User: The target is an ATP/GTP-binding protein from Actinomycetota, possibly a single domain.

Target sequence: METLVRSLVARLEVPVPTPSVGPDPSANEWNMAVVGYPLWLWTDTPASMNSSVSGYGITIRMNARRVSTTFDMGDGNRVTCARMTAYPASVKPGTPSTTCGYAYSWPSLPNGTYTVTATSRWEVDWSAVGFSGTLPLIASASRELPVGELHAVVVR

Starting minibinder: NLTKEEKLKKIRKMKKKAFKVHTMMEEDKKKQTDNKWAIDLFKAIFAEIMAGFDKKIEEIKKQ

A model of the two together, with the target as the first chain:
């Protein structure tokens, strides 16, 4: 009984919303995002999750839906997106995202990087023992993003 | 067909059972993760369940 309950409880993991950008800096020889170039923003987390746990004749069911993700771009600006699309392998260069995008106006280089923080807001519908409700859930993660000017790289 | 006292005994037994299950599940979850968000969600759901039981108990008492 306790072993089965422990196994079921472990199945609810809140995904860590590590920010992803496309094109990724590692895709160019300068290892940077470029000022003025449209970036795609996303997290590699599901848009919804289901879980259930049982023990002692009680079952708790949960359904989590990601409502929005806010990207703090580290430059004083934020982008809030209801939907996100991972950067596709075969996109024409310079195509902006239709769901979640951003273009920097100022570089972080040479002084450092921007800290990009994604915060996902979820709504969790739950039911158990004749009760039900909806609760908020918030999760955050960060990455460092070097941003430079391509013209400045060439001149220097 | 159940008297007021029989209804109270039944609902209080269910509340006690749910509380025991919650305690076991919360302890197990803390051992498996340091994910604060998952722990806080689990606590919030059980707080709502306990409040639901308390509301039902008060409704029965007023009958």
């Amino acid at each position: 009984m306790e072993t089965l309950v422990r196994s079921l409880v472990a199945r609810l993991e809140v995904p860590v919303p590590t920010p992803s950008v496309g094109p990724d800096p590692s895709a160019n020889e300068w290892n940077m995002a470029v000022v003025g170039y449209p970036l795609w923003l996303w997290t590699d987390t599901p848009a919804s999750m289901n879980s259930s746990v049982s023990g002692y004749g009680i079952t708790i069911r949960m359904n989590a839906r990601r409502v929005s993700t806010t990207f703090d771009m580290g430059d004083g600006n934020r982008v809030t997106c209801a939907r996100m699309t991972a950067y596709p392998a075969s996109v024409k260069p310079g195509t902006p995202s239709t769901t979640c995008g951003y273009a920097y106006s100022w570089p972080s280089l040479p002084n450092g990087t921007y800290t990009v923080t994604a915060t996902s807001r979820w709504e969790v519908d739950w039911s158990a023992v004749g009760f039900s409700g909806t609760l908020p859930l918030i999760a955050s993660a960060s990455r460092e993003l070097p941003v430079g000017e391509l013209h400045a790289v060439v001149v220097r | 067909n159940l008297t007021k006292e029989e209804k109270l005994k039944k609902i209080r037994k269910m509340k006690k059972k749910a509380f025991k299950v919650h305690t076991m599940m919360e302890e197990d979850k803390k051992k498996q993760t340091d994910n604060k968000w998952a722990i806080d969600l689990f606590k919030a759901i059980f707080a709502e369940i306990m409040a639901g039981f308390d509301k039902k108990i008060e409704e029965i008492k007023k009958q």

All structures and outcomes here are computed rather than measured, with shifts in binding reflecting how a structure prediction model scores each variant's interface.

Binder V21 rests against target Y56. What does V21Q do?

Model: Computed binding goes up, making this variant the current lead. Q21 keeps the Y56 contact, reaches target I58 and hydrogen-bonds to the Y56 backbone, which probably helps anchor the first helix.

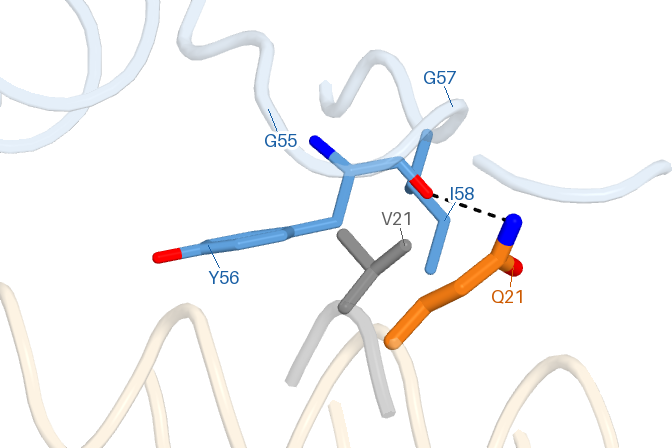
V21Q beside target Y56 and I58, with the old side chain gray, the new one orange and target residues blue. Each close-up shows one of several predicted models, with close polar atoms joined by dashes; the text counts only contacts that most of the models share.

User: What about Q21F, G52A and F53W together? Q21 holds that backbone bond, while in the second helix G52 grazes target F131 and F53 leans on it.

Model: The variant ranks far lower, with no reliable placement on the target. Phenylalanine cannot make the hydrogen bond, and added bulk may crowd the interface, but no single change can be blamed.

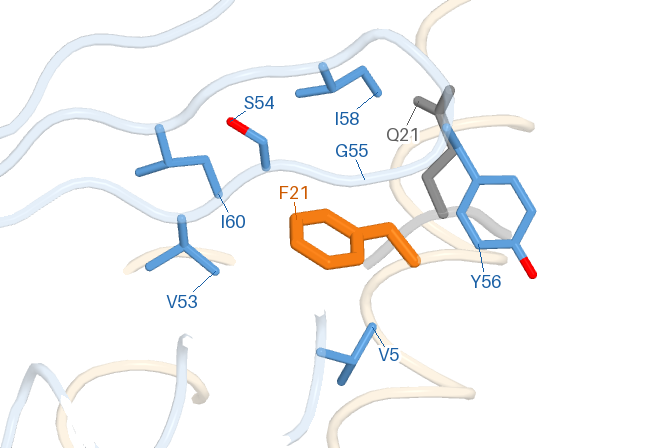
Q21F near target Y56, I58 and I60.

User: Binder A38, in the second helix, touches target L12. How does A38K fare?

Model: It is expected to hurt. K38 finds no stable partner, and binder N35 loses its hydrogen bond to the target's V14 backbone. A long, charged side chain probably suits this nonpolar spot poorly.

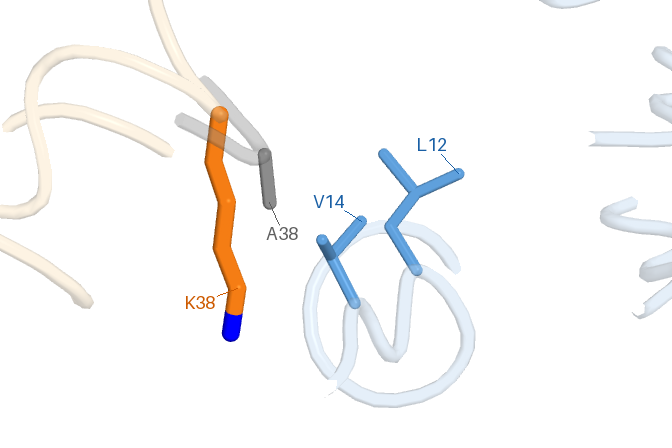
A38K with target L12 and V14.

User: Next come M24W, K29Y and E48L together. On the target, M24 touches Y56, K29 touches V9 and L12 and bonds to their backbones, and E48 meets W126 and L135.

Model: Predicted affinity decreases sharply, and no convincing complex emerges. The new aromatic rings may be too bulky, though the three effects cannot be separated.

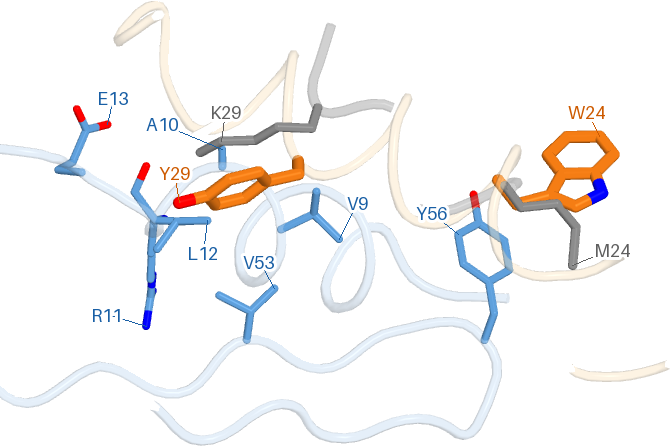
K29Y and M24W overlaid on the earlier pose, near target V9, L12 and Y56.

User: And K29L alone, replacing the lysine that bonds to target V9 and L12?

Model: Computed binding goes up greatly, and K29L joins V21Q in the current lead. L29 sits against target L12, and binder W37 gains target V16. Matching this hydrophobic patch seems worth more than lysine's hydrogen bonds.

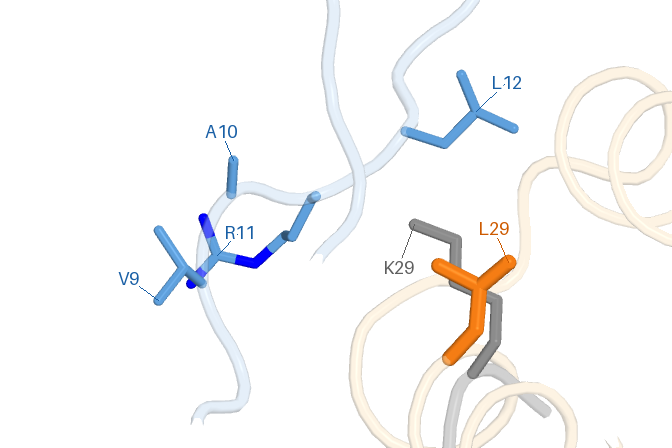
K29L beside target V9 and L12.

User: With L29 in place, binder A38 still touches target L12. What does A38K do now?

Model: It is far inferior by the score. K38 does touch target L12 and V14 and bonds to the V9 backbone, but binder N35 again loses its V14 bond. Accommodating lysine may disturb the neighboring contacts.

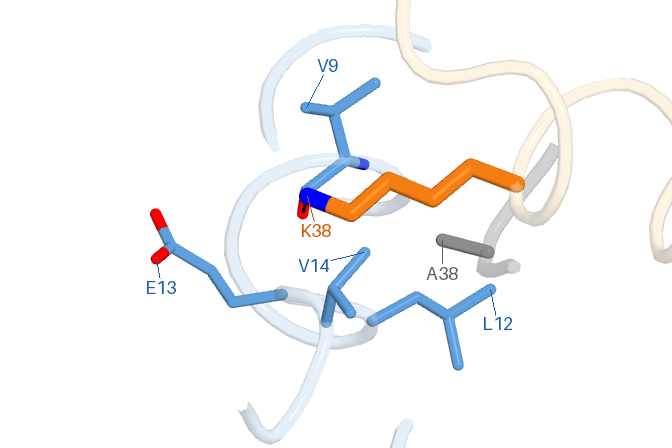
A38K among target V9, L12 and V14.

User: Binder M24 lies against target Y56. What happens with M24D?

Model: Predicted affinity is about the same, and the current lead keeps M24. Aspartate also touches Y56, suggesting this contact does not require a hydrophobic side chain.

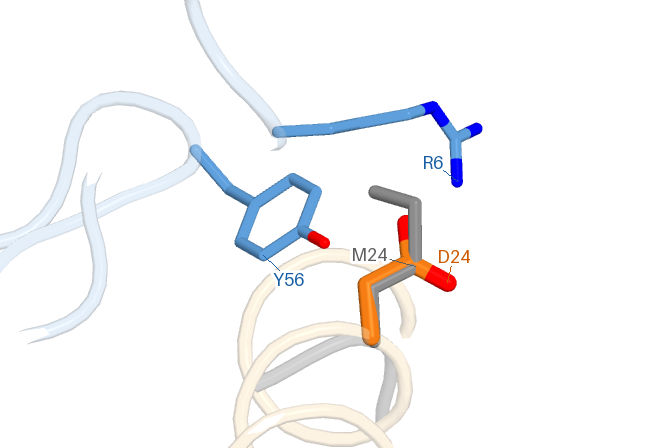
M24D with target R6 and Y56.

User: Its neighbor M25 spans target V53, S54, G55, Y56 and I58. How about M25S?

Model: Computed binding goes down steeply, leaving the binder's placement uncertain. Serine is probably too short and polar to cover the surface that methionine fills.

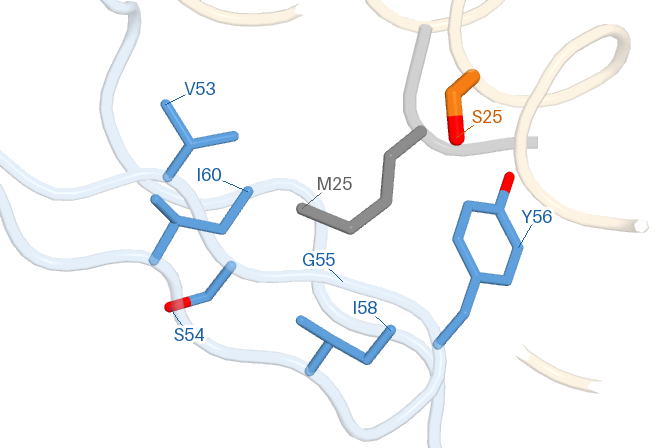
M25S overlaid on the earlier pose, near target V53, Y56 and I58.

User: Binder L29 contacts target L12. Does L29I matter?

Model: The two rank about level, so L29 stays. Isoleucine touches target V53 instead, which suggests that either aliphatic shape can find a nonpolar partner here.

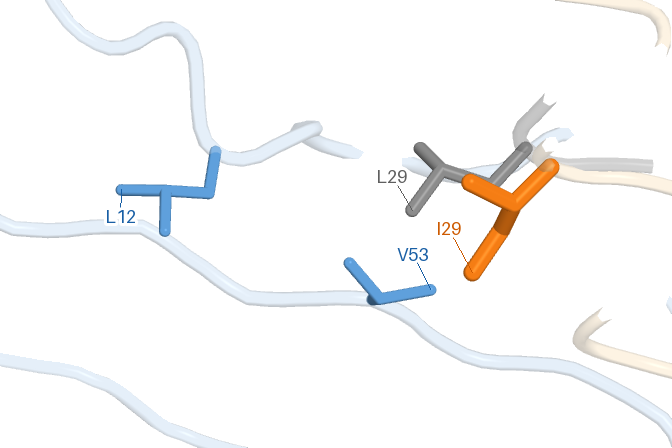
L29I with target L12 and V53.

User: Binder K56, late in the second helix, rests on target F131. What about K56Y?

Model: This variant ranks lower. The tyrosine makes no lasting target contact, perhaps because its rigid ring cannot follow lysine's flexible chain onto F131.

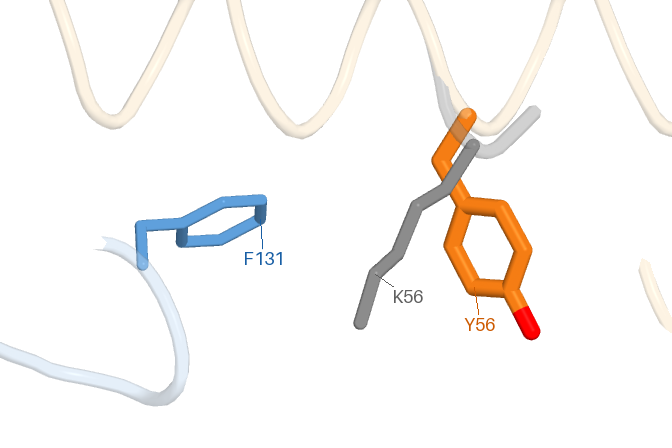
Binder K56Y beside target F131.

User: Consider H22L, M24L and W37Q together. H22 only brushes target I58, and M24 touches target Y56. W37 covers target V14, V16, A139 and S140 and bonds to the I138 backbone.

Model: Predicted affinity increases, and all three changes enter the current lead. L22 settles against I58, L24 keeps Y56, and Q37 retains the I138 bond while touching target L137. Binder N35 now bonds to target E13 instead of V14. Better nonpolar packing at I58 may contribute, but the gain belongs to the set.

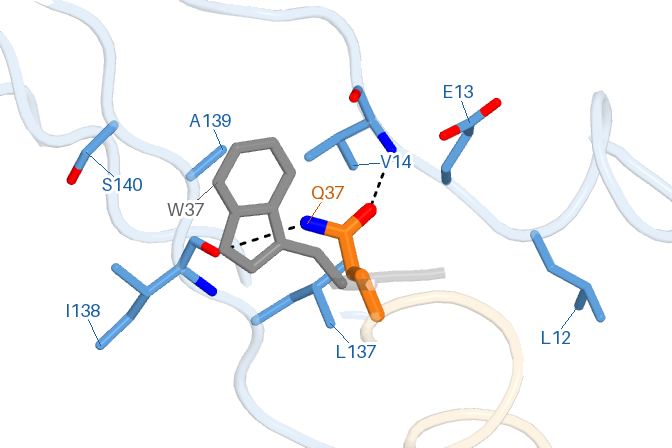
W37Q near target V14, L137 and I138.

User: What of I45K, I49A and F53G? On the target, I45 meets I60, M62 and W126, I49 meets W126, V129 and F131, and F53 meets V129 and F131.

Model: Together they are expected to hurt badly, and no dependable bound arrangement appears. Adding a charge while trimming two large side chains likely dismantles the hydrophobic center of the interface.

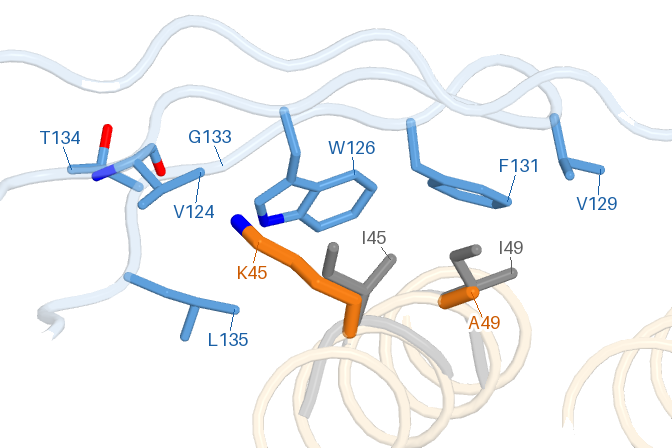
I49A and I45K overlaid on the earlier pose, near target W126, F131 and L135.

User: Binder E48 lies along target W126. How does E48Q compare?

Model: Computed binding is essentially unchanged, so E48 remains. Q48 hydrogen-bonds to W126 and also touches target L135, but these extra contacts bring no clear advantage.

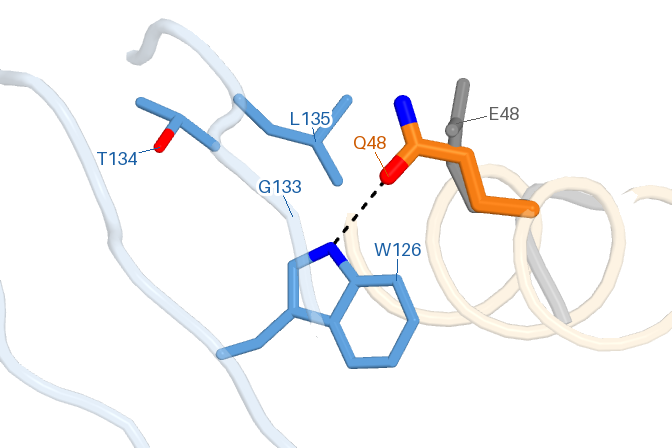
E48Q beside target W126 and L135.

User: And I49W, where the isoleucine touches target W126, V129 and F131?

Model: It is inferior by the score. W49 trades V129 for target I58, I60 and A128, while binder F53 loses V129 and binder Q37 loses target L137 and its I138 bond. The large ring may shift the second helix.

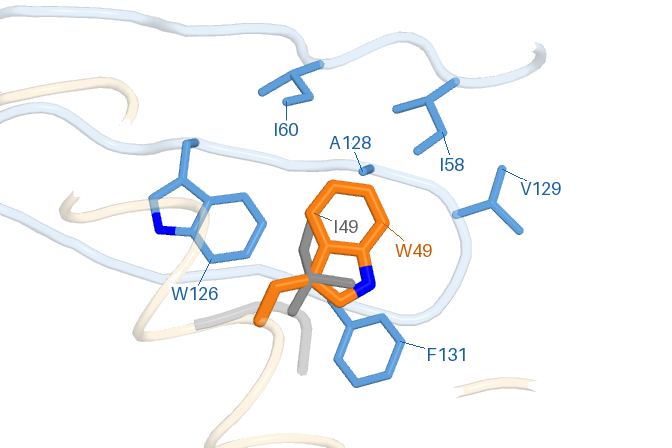
I49W among target I58, I60, W126 and F131.

User: Take L29K, L41E and E48R as a set. L29 sits against target L8, V9 and L12, L41 bridges target L12 and L135, and E48 touches target W126. What follows?

Model: The variant ranks much lower, and the prediction cannot place it with confidence. Replacing two leucines with charged residues probably spoils their fit to nonpolar surface. That agrees with the earlier preference for leucine over lysine at position 29, though each change's share here is unknown.

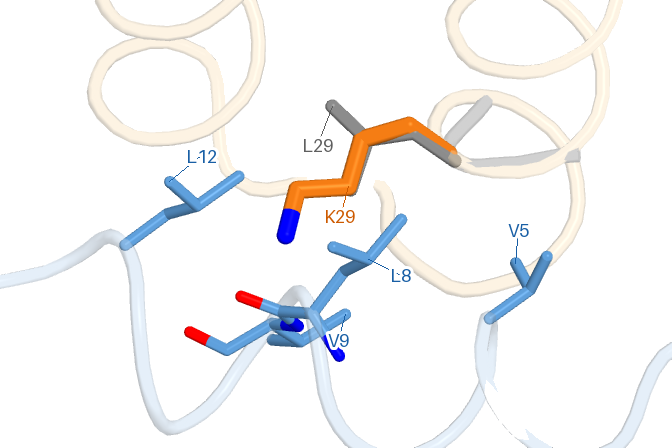
L29K overlaid on the earlier pose, near target L8, V9 and L12.

User: How do D28L, I49M and F53E do together? D28 touches target V5 and hydrogen-bonds to target Y56. I49 and F53 share target V129 and F131, with I49 also on W126.

Model: Predicted affinity decreases greatly. L28 touches V5 and Y56 without the hydrogen bond, M49 and E53 keep F131 but lose V129, and binder N35 and Q37 lose their bonds to the target. A charge beside F131 is a plausible cost, though no change is isolated.

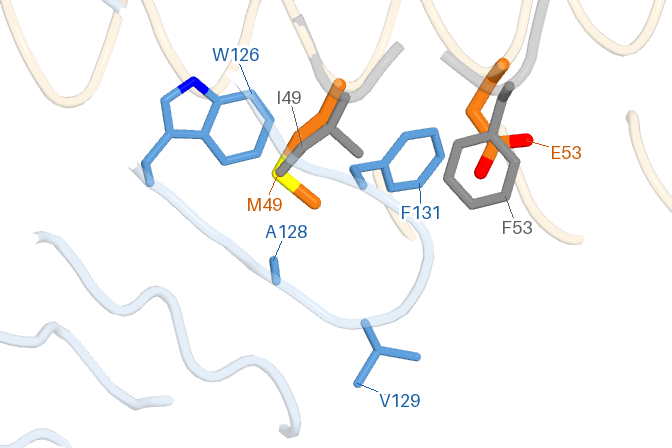
I49M and F53E near target W126, V129 and F131.

User: Which design ranks highest overall?

Model: The current lead, carrying V21Q, H22L, M24L, K29L and W37Q. It ranks far higher than the start, and its interface is predicted with confidence.

Final sequence: NLTKEEKLKKIRKMKKKAFKQLTLMEEDLKKQTDNKQAIDLFKAIFAEIMAGFDKKIEEIKKQ

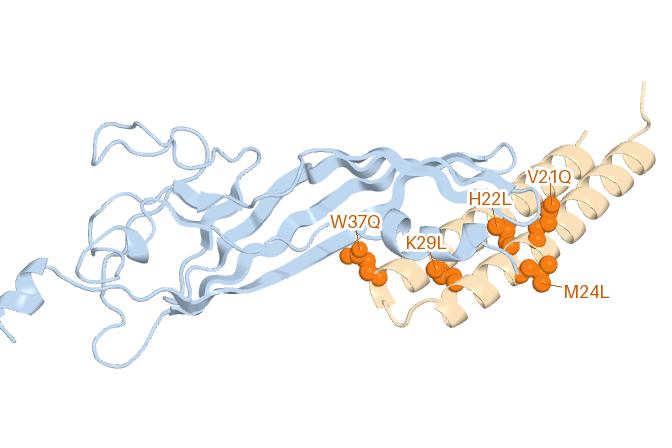
The whole final complex, with the target pale blue, the binder pale orange and the side chains that differ from the start as orange spheres.

User: What does this target want from a binder?

Model: The predictions favor two helices presenting a hydrophobic face, supported by a few hydrogen bonds. On the first helix, that means a long nonpolar side chain at position 25 over target Y56 and I58, leucine or isoleucine at 29, and glutamine at 21 to reach the Y56 backbone. Binder L22, L24 and Q37 are favored as a group.

On the second helix, binder L41, I45, I49 and F53 cover the nonpolar surface formed by target L12, I60, W126, V129, F131 and L135. They appear to need sizable hydrophobic side chains, though most of that evidence comes from combined changes. There is some latitude at binder positions 24 and 48, which accept aspartate and glutamine respectively.

The predictions disfavor shrinking binder M25 to serine, replacing the small A38 with lysine, and putting tryptophan at 49 or tyrosine at 56. They also weigh heavily against combinations that bring charges into the hydrophobic face.